Scientist: The target is a DUF192 domain-containing protein from Alphaproteobacteria, possibly just one domain: MILHTASGVHRIDIEVAESDQEKAYGLMFRRSLGDDQGMLFPYPTAHEITMWMRNTFIPLDMIFIRADGIVHRVETDTEPHSERIIGSQGDVTGVLEMKAGSARRLGIKPGDRVEHSHFKAAAKR

The starting binder is a nanobody, numbered sequentially: QVQLVETGGGLVQPGGSLRLSCTASGFTFSLFVMTWYRQAPGKQRELVAVIDGSGTKTNYTDSVRGRFTISRDNTKNMVYLQMNSLKPEDTAVYYCNVNRGDSWGQGTQVTVSS

Backbone model:
Amino acid sequence: MILHTASGVHRIDIEVAESDQEKAYGLMFRRSLGDDQGMLFPYPTAHEITMWMRNTFIPLDMIFIRADGIVHRVETDTEPHSERIIGSQGDVTGVLEMKAGSARRLGIKPGDRVEHSHFKAAAKR
Amino acid sequence: QVQLVETGGGLVQPGGSLRLSCTASGFTFSLFVMTWYRQAPGKQRELVAVIDGSGTKTNYTDSVRGRFTISRDNTKNMVYLQMNSLKPEDTAVYYCNVNRGDSWGQGTQVTVSS
Repeated sequence: MILHTASGVHRIDIEVAESDQEKAYGLMFRRSLGDDQGMLFPYPTAHEITMWMRNTFIPLDMIFIRADGIVHRVETDTEPHSERIIGSQGDVTGVLEMKAGSARRLGIKPGDRVEHSHFKAAAKR
Repeated sequence: QVQLVETGGGLVQPGGSLRLSCTASGFTFSLFVMTWYRQAPGKQRELVAVIDGSGTKTNYTDSVRGRFTISRDNTKNMVYLQMNSLKPEDTAVYYCNVNRGDSWGQGTQVTVSS
């Protein structure tokens, strides 16, 4: 996966959670995540996506990505085991989860472009 | 394969109660967060309630807080939604799912009207 941000072009090594069981499992029970590693949660249709951090042991940044590969919203520094519901606040087709602090380190902001085959419409920019 | 079957919907008067059930299969049920959603005609599917794997922690959307109670029975692989003090705006098809899940069952219709 390639991220285009104000700070440059960044390559992220991703795991893809395709099935419902993979999505439900997510990064549950992970003890660590590398700086340029993440998990992509792809969805075939655009809709509001909600997530709950219960049973997650590491803090994460959540990057909500529209169908065209444009970053819609970034939720930073989610607290492990939080009871807070986190939503995309709009229609998206993907969520990228990375180690907390990654969005700040890479300069990831709404409007940035993501390159991955799931978001083919954005690749022409 | 994750399979989800929702039951218990029906027609009720305002102020009435219903209990929805969800039978889940195809995964290790007690490990995962379970969720109720609803979708009214012409509206987006919205989150209603969430429950953790052990059933000790829950949360709700504001419009149902204090009226709806999510629960689970890990010995039967079931999730429940107790709906009290029902209002016409609760009219929707109700779905259960795993947290982050994208495979949906048929749902169960709840209609609240006089």

How does it sit?

Colleague: Every structure and outcome here is a computational prediction, with no assay behind it. CDR1 lies against the target's helix around Q21 and A24. CDR2 meets the target's W52 and I85 and forms salt bridges with its R54 and E83. CDR3 reaches the target's D20, Y43, M51 and W52.

Scientist: That design is our first parent. Its V33 in CDR1 packs against target W52, while G53 in CDR2 and G101 in CDR3 hardly reach the target. Tell me whether V33I+G53P+G101S affects binding.

Colleague: It seems to: predicted binding weakens. No reliable pose emerges, so contacts can't say which edit is responsible.

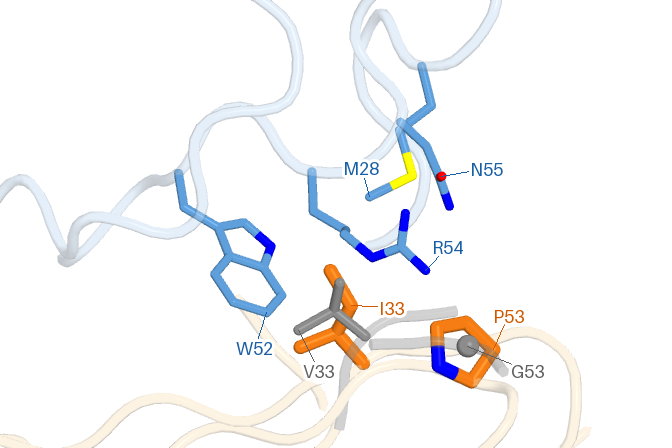
V33I and G53P near target W52, R54 and N55, with old side chains gray, new ones orange and target residues blue. Dashes in these pictures mark polar contacts in a single prediction; some don't hold up in repeat predictions, and the text doesn't count them.

Scientist: In CDR2, N59 touches target I85 and hydrogen-bonds to E83's backbone. In CDR3, G101 makes little contact, and D102 meets target D20, Y43 and P44. What does N59Q+G101Q+D102G do to affinity?

Colleague: Raises it, by prediction, and this becomes the parent. The pose shifts: Q59 rests on target E83, Q101 hydrogen-bonds to target D20, and G102's backbone bonds to target H47. The binder's T28 and F32 also reach that aspartate. Removing an acid beside it may help, though no edit is isolated.

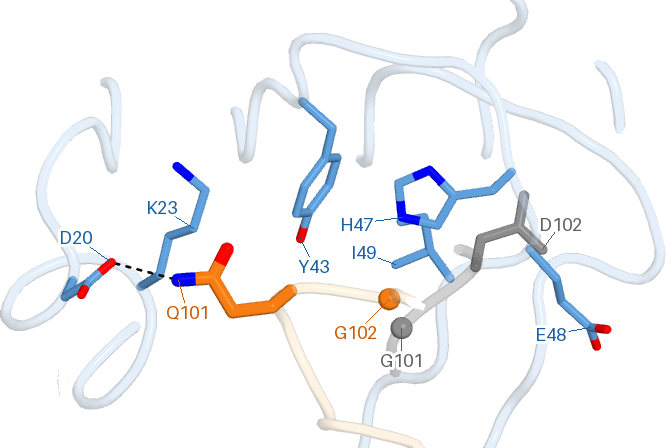
D102G and G101Q near target D20, Y43 and H47, with the old binder laid onto the new pose.

Scientist: In CDR1, L31 now lies against target D20 and Q21, and F32 against target D20, K23 and A24. If we introduced L31K+F32Y, should we expect improvement?

Colleague: No, expect a large decline, with no dependable pose. Both edits add polarity, which this helix face may tolerate poorly.

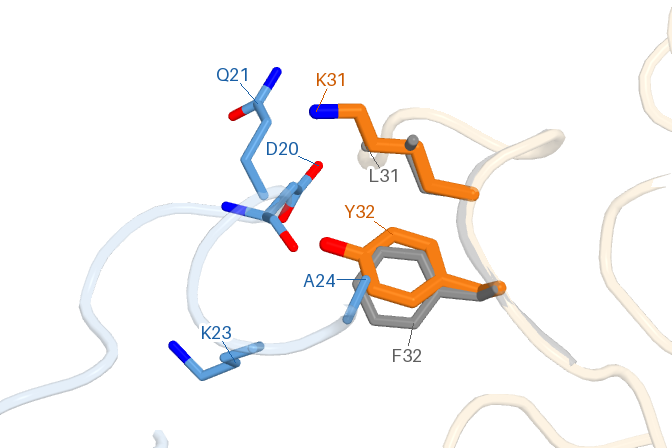
F32Y and L31K near target D20, Q21 and A24, with the variant laid onto the earlier pose.

Scientist: V33 sits against target W52. R100 in CDR3 packs on target M51 and hydrogen-bonds to the target's backbone at A24 and W52, with main-chain bonds to its Y43 and T50. Does V33Q+R100N affect binding?

Colleague: It seems to: modelled binding weakens sharply, and the placement is uncertain. Asparagine probably can't span arginine's partners, but the polar residue at 33 could also contribute.

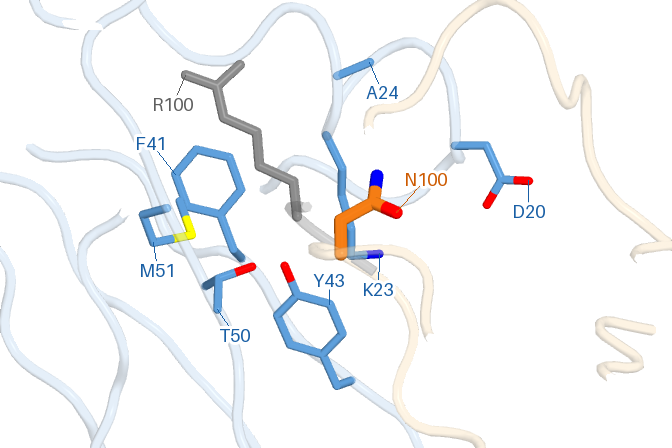
R100N among target A24, Y43, T50 and M51.

Scientist: L31 touches target D20 and Q21, Q101 bonds to that D20, and G102 to target H47. Tell me what L31I+Q101G+G102S does to affinity.

Colleague: Leaves it about unchanged in the prediction, so the parent stays. The pose moves, I31's backbone bonds to target N55, and S102 takes over bonding to target D20. There seems to be more than one way to satisfy that aspartate.

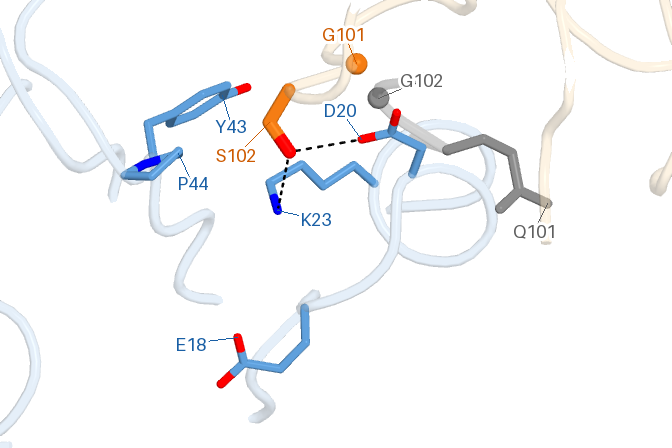
G102S and Q101G near target D20, K23 and Y43, with the old binder laid onto the new pose.

Scientist: F27 in CDR1 only grazes target D20, while L31 packs against it and Q21. Should we expect F27I+L31Q to improve the binder?

Colleague: No, expect a steep decline, without a trustworthy pose. Glutamine may spoil the packing at 31, or F27 may be needed to shape its own loop.

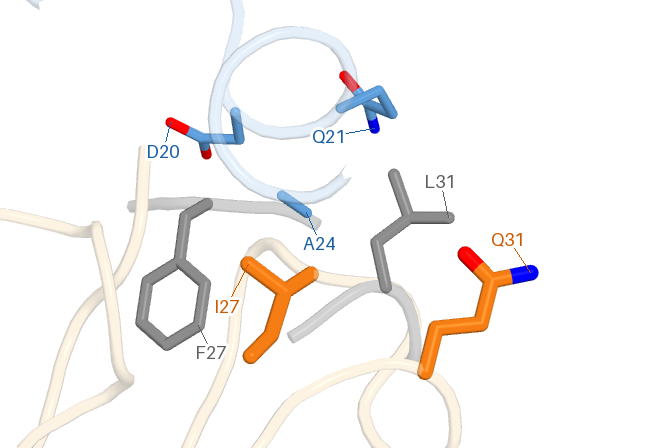
L31Q and F27I beside target D20, Q21 and A24.

Scientist: V33 contacts target W52, R100 bonds to the target's backbone, and Q101 to target D20. Tell me whether V33S+R100L+Q101Y affects binding.

Colleague: It seems to: predicted binding weakens. S33 gains a hydrogen bond to target R54, and Y101 keeps one to target D20. L100 retains the main-chain bonds but cannot make arginine's side-chain bonds to target A24 and W52, a loss that may outweigh the gains.

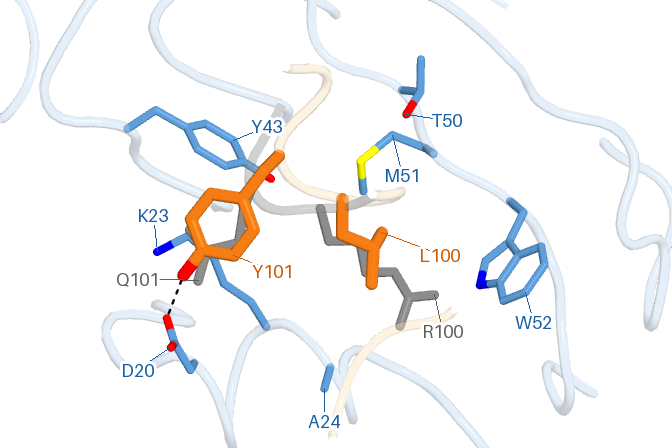
R100L and Q101Y among target D20, A24, Y43 and W52.

Scientist: Back to L31, against target D20 and Q21. What does L31H alone do to affinity?

Colleague: Lowers it greatly, as computed, leaving no credible pose. This single edit shows that 31 is sensitive. With isoleucine tolerated in an earlier combination, I infer a preference for aliphatic side chains.

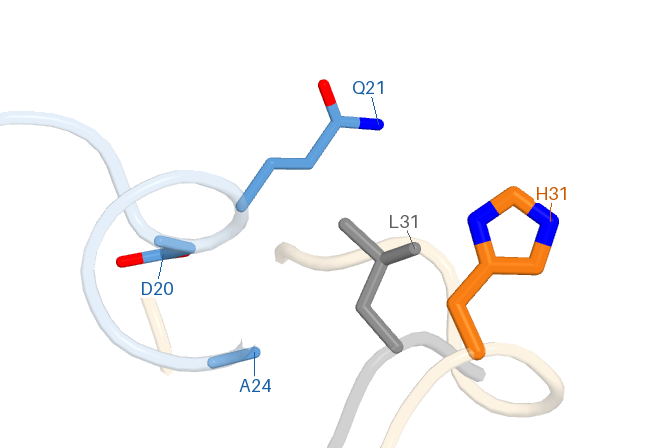
L31H beside target D20, Q21 and A24.

Scientist: F32 rests on the target's helix, Q101 bonds to target D20, and G102 to target H47. With F32Y+Q101I+G102D, should we expect improvement?

Colleague: No, expect a large decline, and the pose is unresolved. Isoleucine can't make glutamine's side-chain bond and an acid returns to 102, but F32Y is equally suspect.

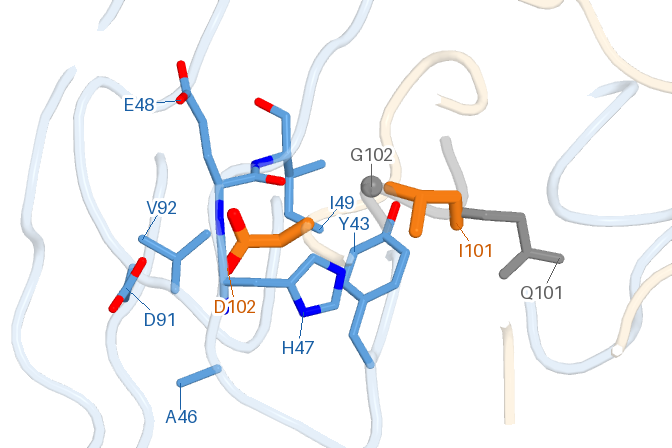
G102D and Q101I near target Y43, H47 and E48, with the variant laid onto the earlier pose.

Scientist: The binder's D52 in CDR2 forms a salt bridge with target R54, and G102's backbone bonds to target H47. Does D52L+G102S affect binding?

Colleague: It seems to: predicted binding falls heavily, with no settled pose. Leucine can't pair with arginine, and S102 was tolerated before, so I suspect the lost salt bridge, though that serine had different neighbours.

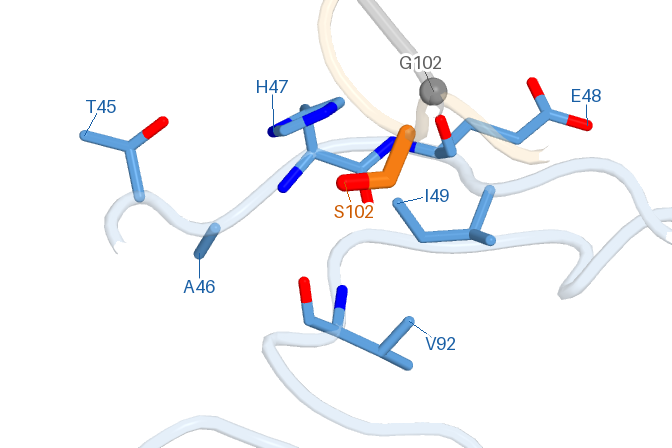
G102S near target H47, E48 and I49, with the variant laid onto the earlier pose.

Scientist: G53 just brushes target R54, and the backbone of S103 in CDR3 bonds to target H47. Tell me what G53P+S103A does to affinity.

Colleague: Raises it, according to the prediction, giving a new parent. Both new residues hardly touch the target, and although the binder's N99 gains packing on target M51, contacts explain little. Proline may stiffen CDR2. It was also in the first trial's decline, so context evidently matters.

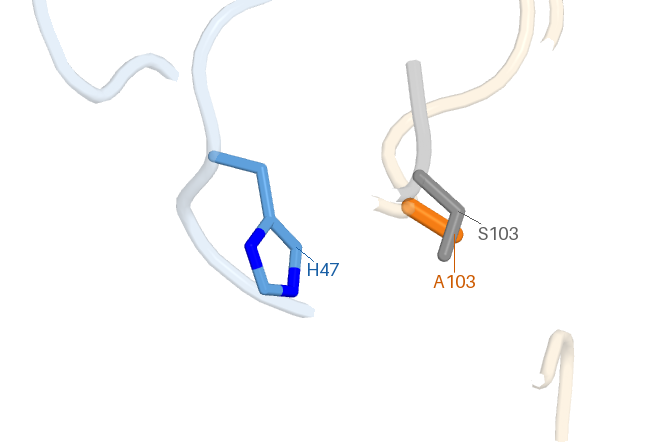
S103A beside target H47.

Scientist: Q59 now hydrogen-bonds to target E83, Q101 to target D20, and R100 to the target's backbone at K23, A24 and W52. If we introduced Q59R+R100F+Q101F, should we expect improvement?

Colleague: No, expect a severe decline, with no reliable placement. Neither phenylalanine side chain can hydrogen-bond, a plausible cause, though Q59R can't be judged separately.

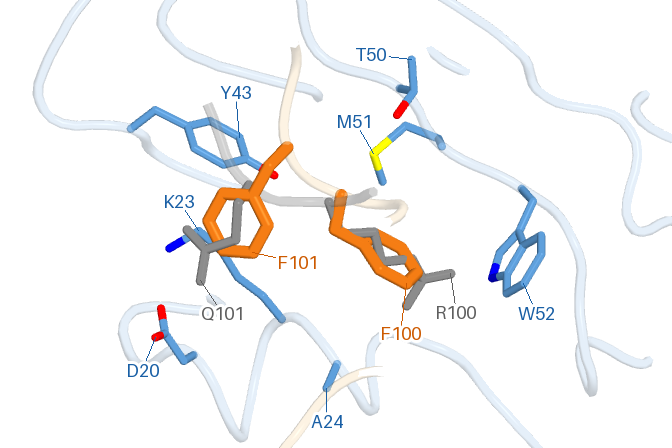
R100F and Q101F among target D20, K23, A24 and W52.

Scientist: F32 packs against target D20, K23 and A24. Tell me whether F32Y by itself affects binding.

Colleague: It seems to: modelled binding weakens greatly. Y32 hydrogen-bonds to target D20 but loses target K23, and the binder's L47 leaves target I85. Accommodating the hydroxyl probably costs more than its bonds repay. This edit might account for both earlier declines that included it.

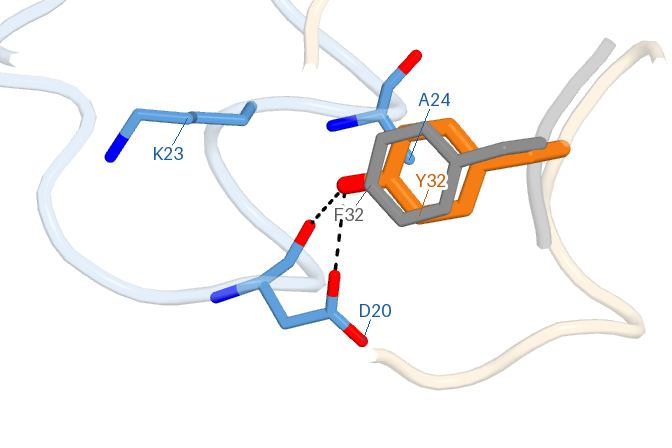
F32Y against target D20, K23 and A24.

Scientist: P53 is scarcely in contact with target R54, and likewise A103 with target H47. What does P53D+A103Q do to affinity?

Colleague: Leaves the prediction about level, and the parent stands. D53 forms a salt bridge with target R54 and Q103 bonds to target H47. But the binder's L47 loses target I85 and its N97 loses target T50, so gains and losses may cancel.

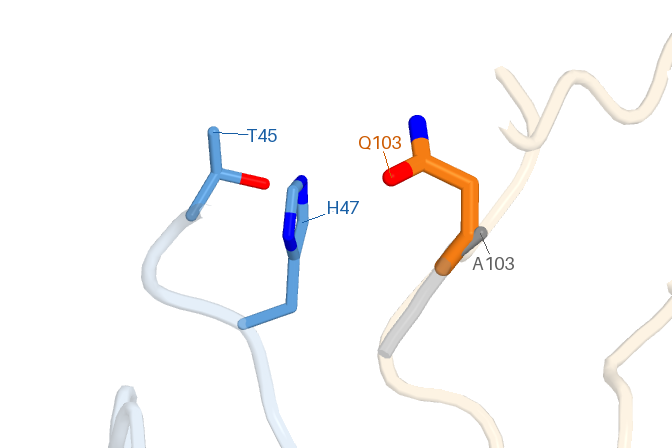
A103Q near target T45 and H47.

Scientist: V98 in CDR3 only skims target T50. Should we expect V98E to improve the binder?

Colleague: No, expect a large decline, with no convincing pose. Target contacts don't explain it. Perhaps valine supports the binder's own loop, where a charge would be disruptive.

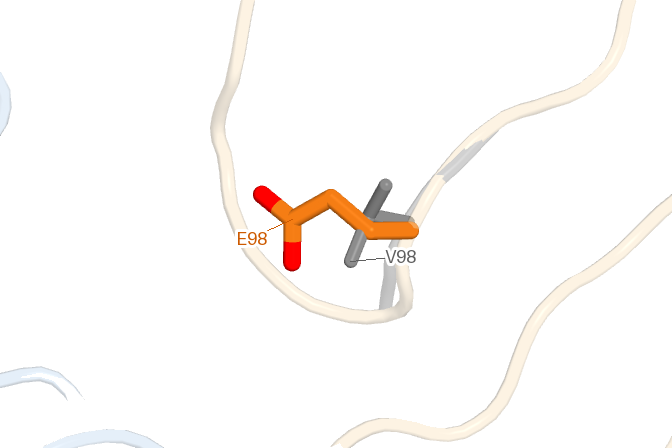
V98E, with the variant laid onto the earlier pose and no target residue close enough to draw.

Scientist: N99 in CDR3 hydrogen-bonds to target T50 and to the backbone of target M51, which it also packs against. Does N99L affect binding?

Colleague: It seems to: predicted binding improves greatly, and this becomes the parent. L99 gives up those bonds and nestles against target T50, M51, W52 and I85. That patch is largely hydrophobic, so covering it with leucine likely pays better than bonding to it with an amide.

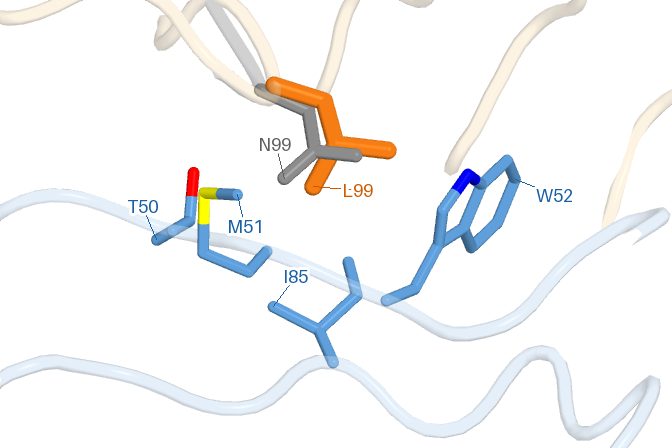
N99L against target T50, M51, W52 and I85.

Scientist: The binder's V50 in CDR2 falls just short of packing on target W52 and I85. Tell me what V50I does to affinity.

Colleague: Leaves it essentially unchanged, as modelled, so we keep valine. I50 packs against both, but may add little where L99 already covers them.

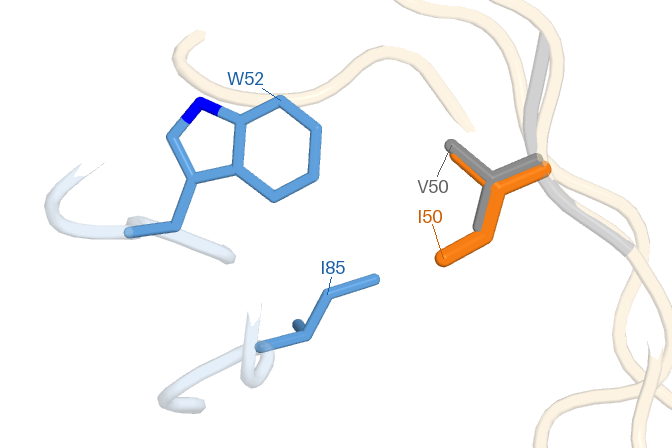
V50I beside target W52 and I85.

Scientist: F32 lies on target D20, K23 and A24, and L99 on the hydrophobic patch. If we introduced F32H+L99I, should we expect improvement?

Colleague: No, expect a large decline. I99 keeps leucine's partners, whereas H32 loses target K23, and the binder's T28 and L31 stop packing on target D20. That points toward the more polar ring at 32, though isoleucine's different shape could contribute.

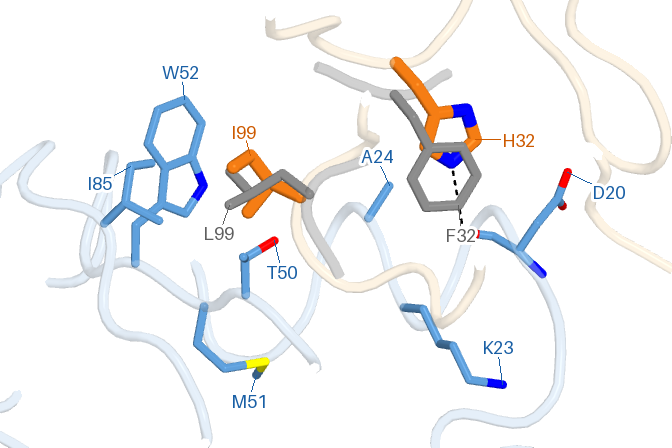
L99I and F32H with target D20, A24, M51 and W52.

Scientist: T28 in CDR1 hydrogen-bonds to target D20, and L31 and F32 pack along the same helix. Tell me whether T28R+L31N+F32R affects binding.

Colleague: It seems to: predicted binding weakens drastically. R32 forms a salt bridge with target D20, but R28 hardly reaches it and N31 has no stable contact. Charge pairing apparently can't replace the close fit.

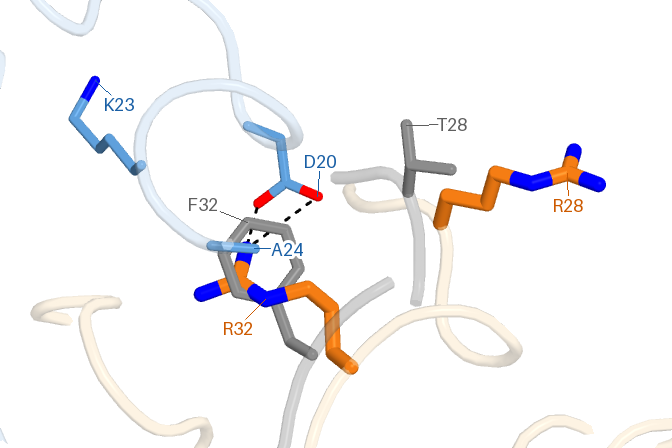
F32R and T28R near target D20, K23 and A24.

Scientist: Which design is best overall?

Colleague: The one carrying G53P+N59Q+N99L+G101Q+D102G+S103A, predicted to bind far better than the start, with a confidently modelled interface: QVQLVETGGGLVQPGGSLRLSCTASGFTFSLFVMTWYRQAPGKQRELVAVIDPSGTKTQYTDSVRGRFTISRDNTKNMVYLQMNSLKPEDTAVYYCNVLRQGAWGQGTQVTVSS

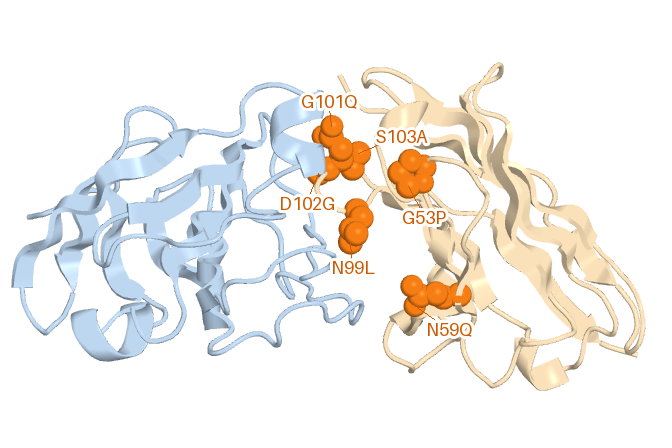
The final complex, with the target pale blue, the binder pale orange and side chains that differ from the start as orange spheres.

Scientist: So what does this target want from a binder?

Colleague: The predictions favor leucine at binder position 99, covering target M51, W52 and I85, the clearest single gain. Against the target's helix they favor an aliphatic residue at 31 and phenylalanine at 32, with T28 and Q101 bonding to target D20.

On evidence from combined edits, they also favor R100 reaching the target's backbone, V33 against target W52, and the binder's D52 pairing with target R54. The binder's K57 and Q59 engage target E83, and a small, uncharged residue seems to suit 102. Positions 50, 53 and 103 appear more forgiving.

Avoid polar or charged replacements at 31 and 32, glutamate at 98, and losing arginine at 100. An extra hydrogen bond or salt bridge is no guarantee of better predicted binding, especially when existing packing is lost.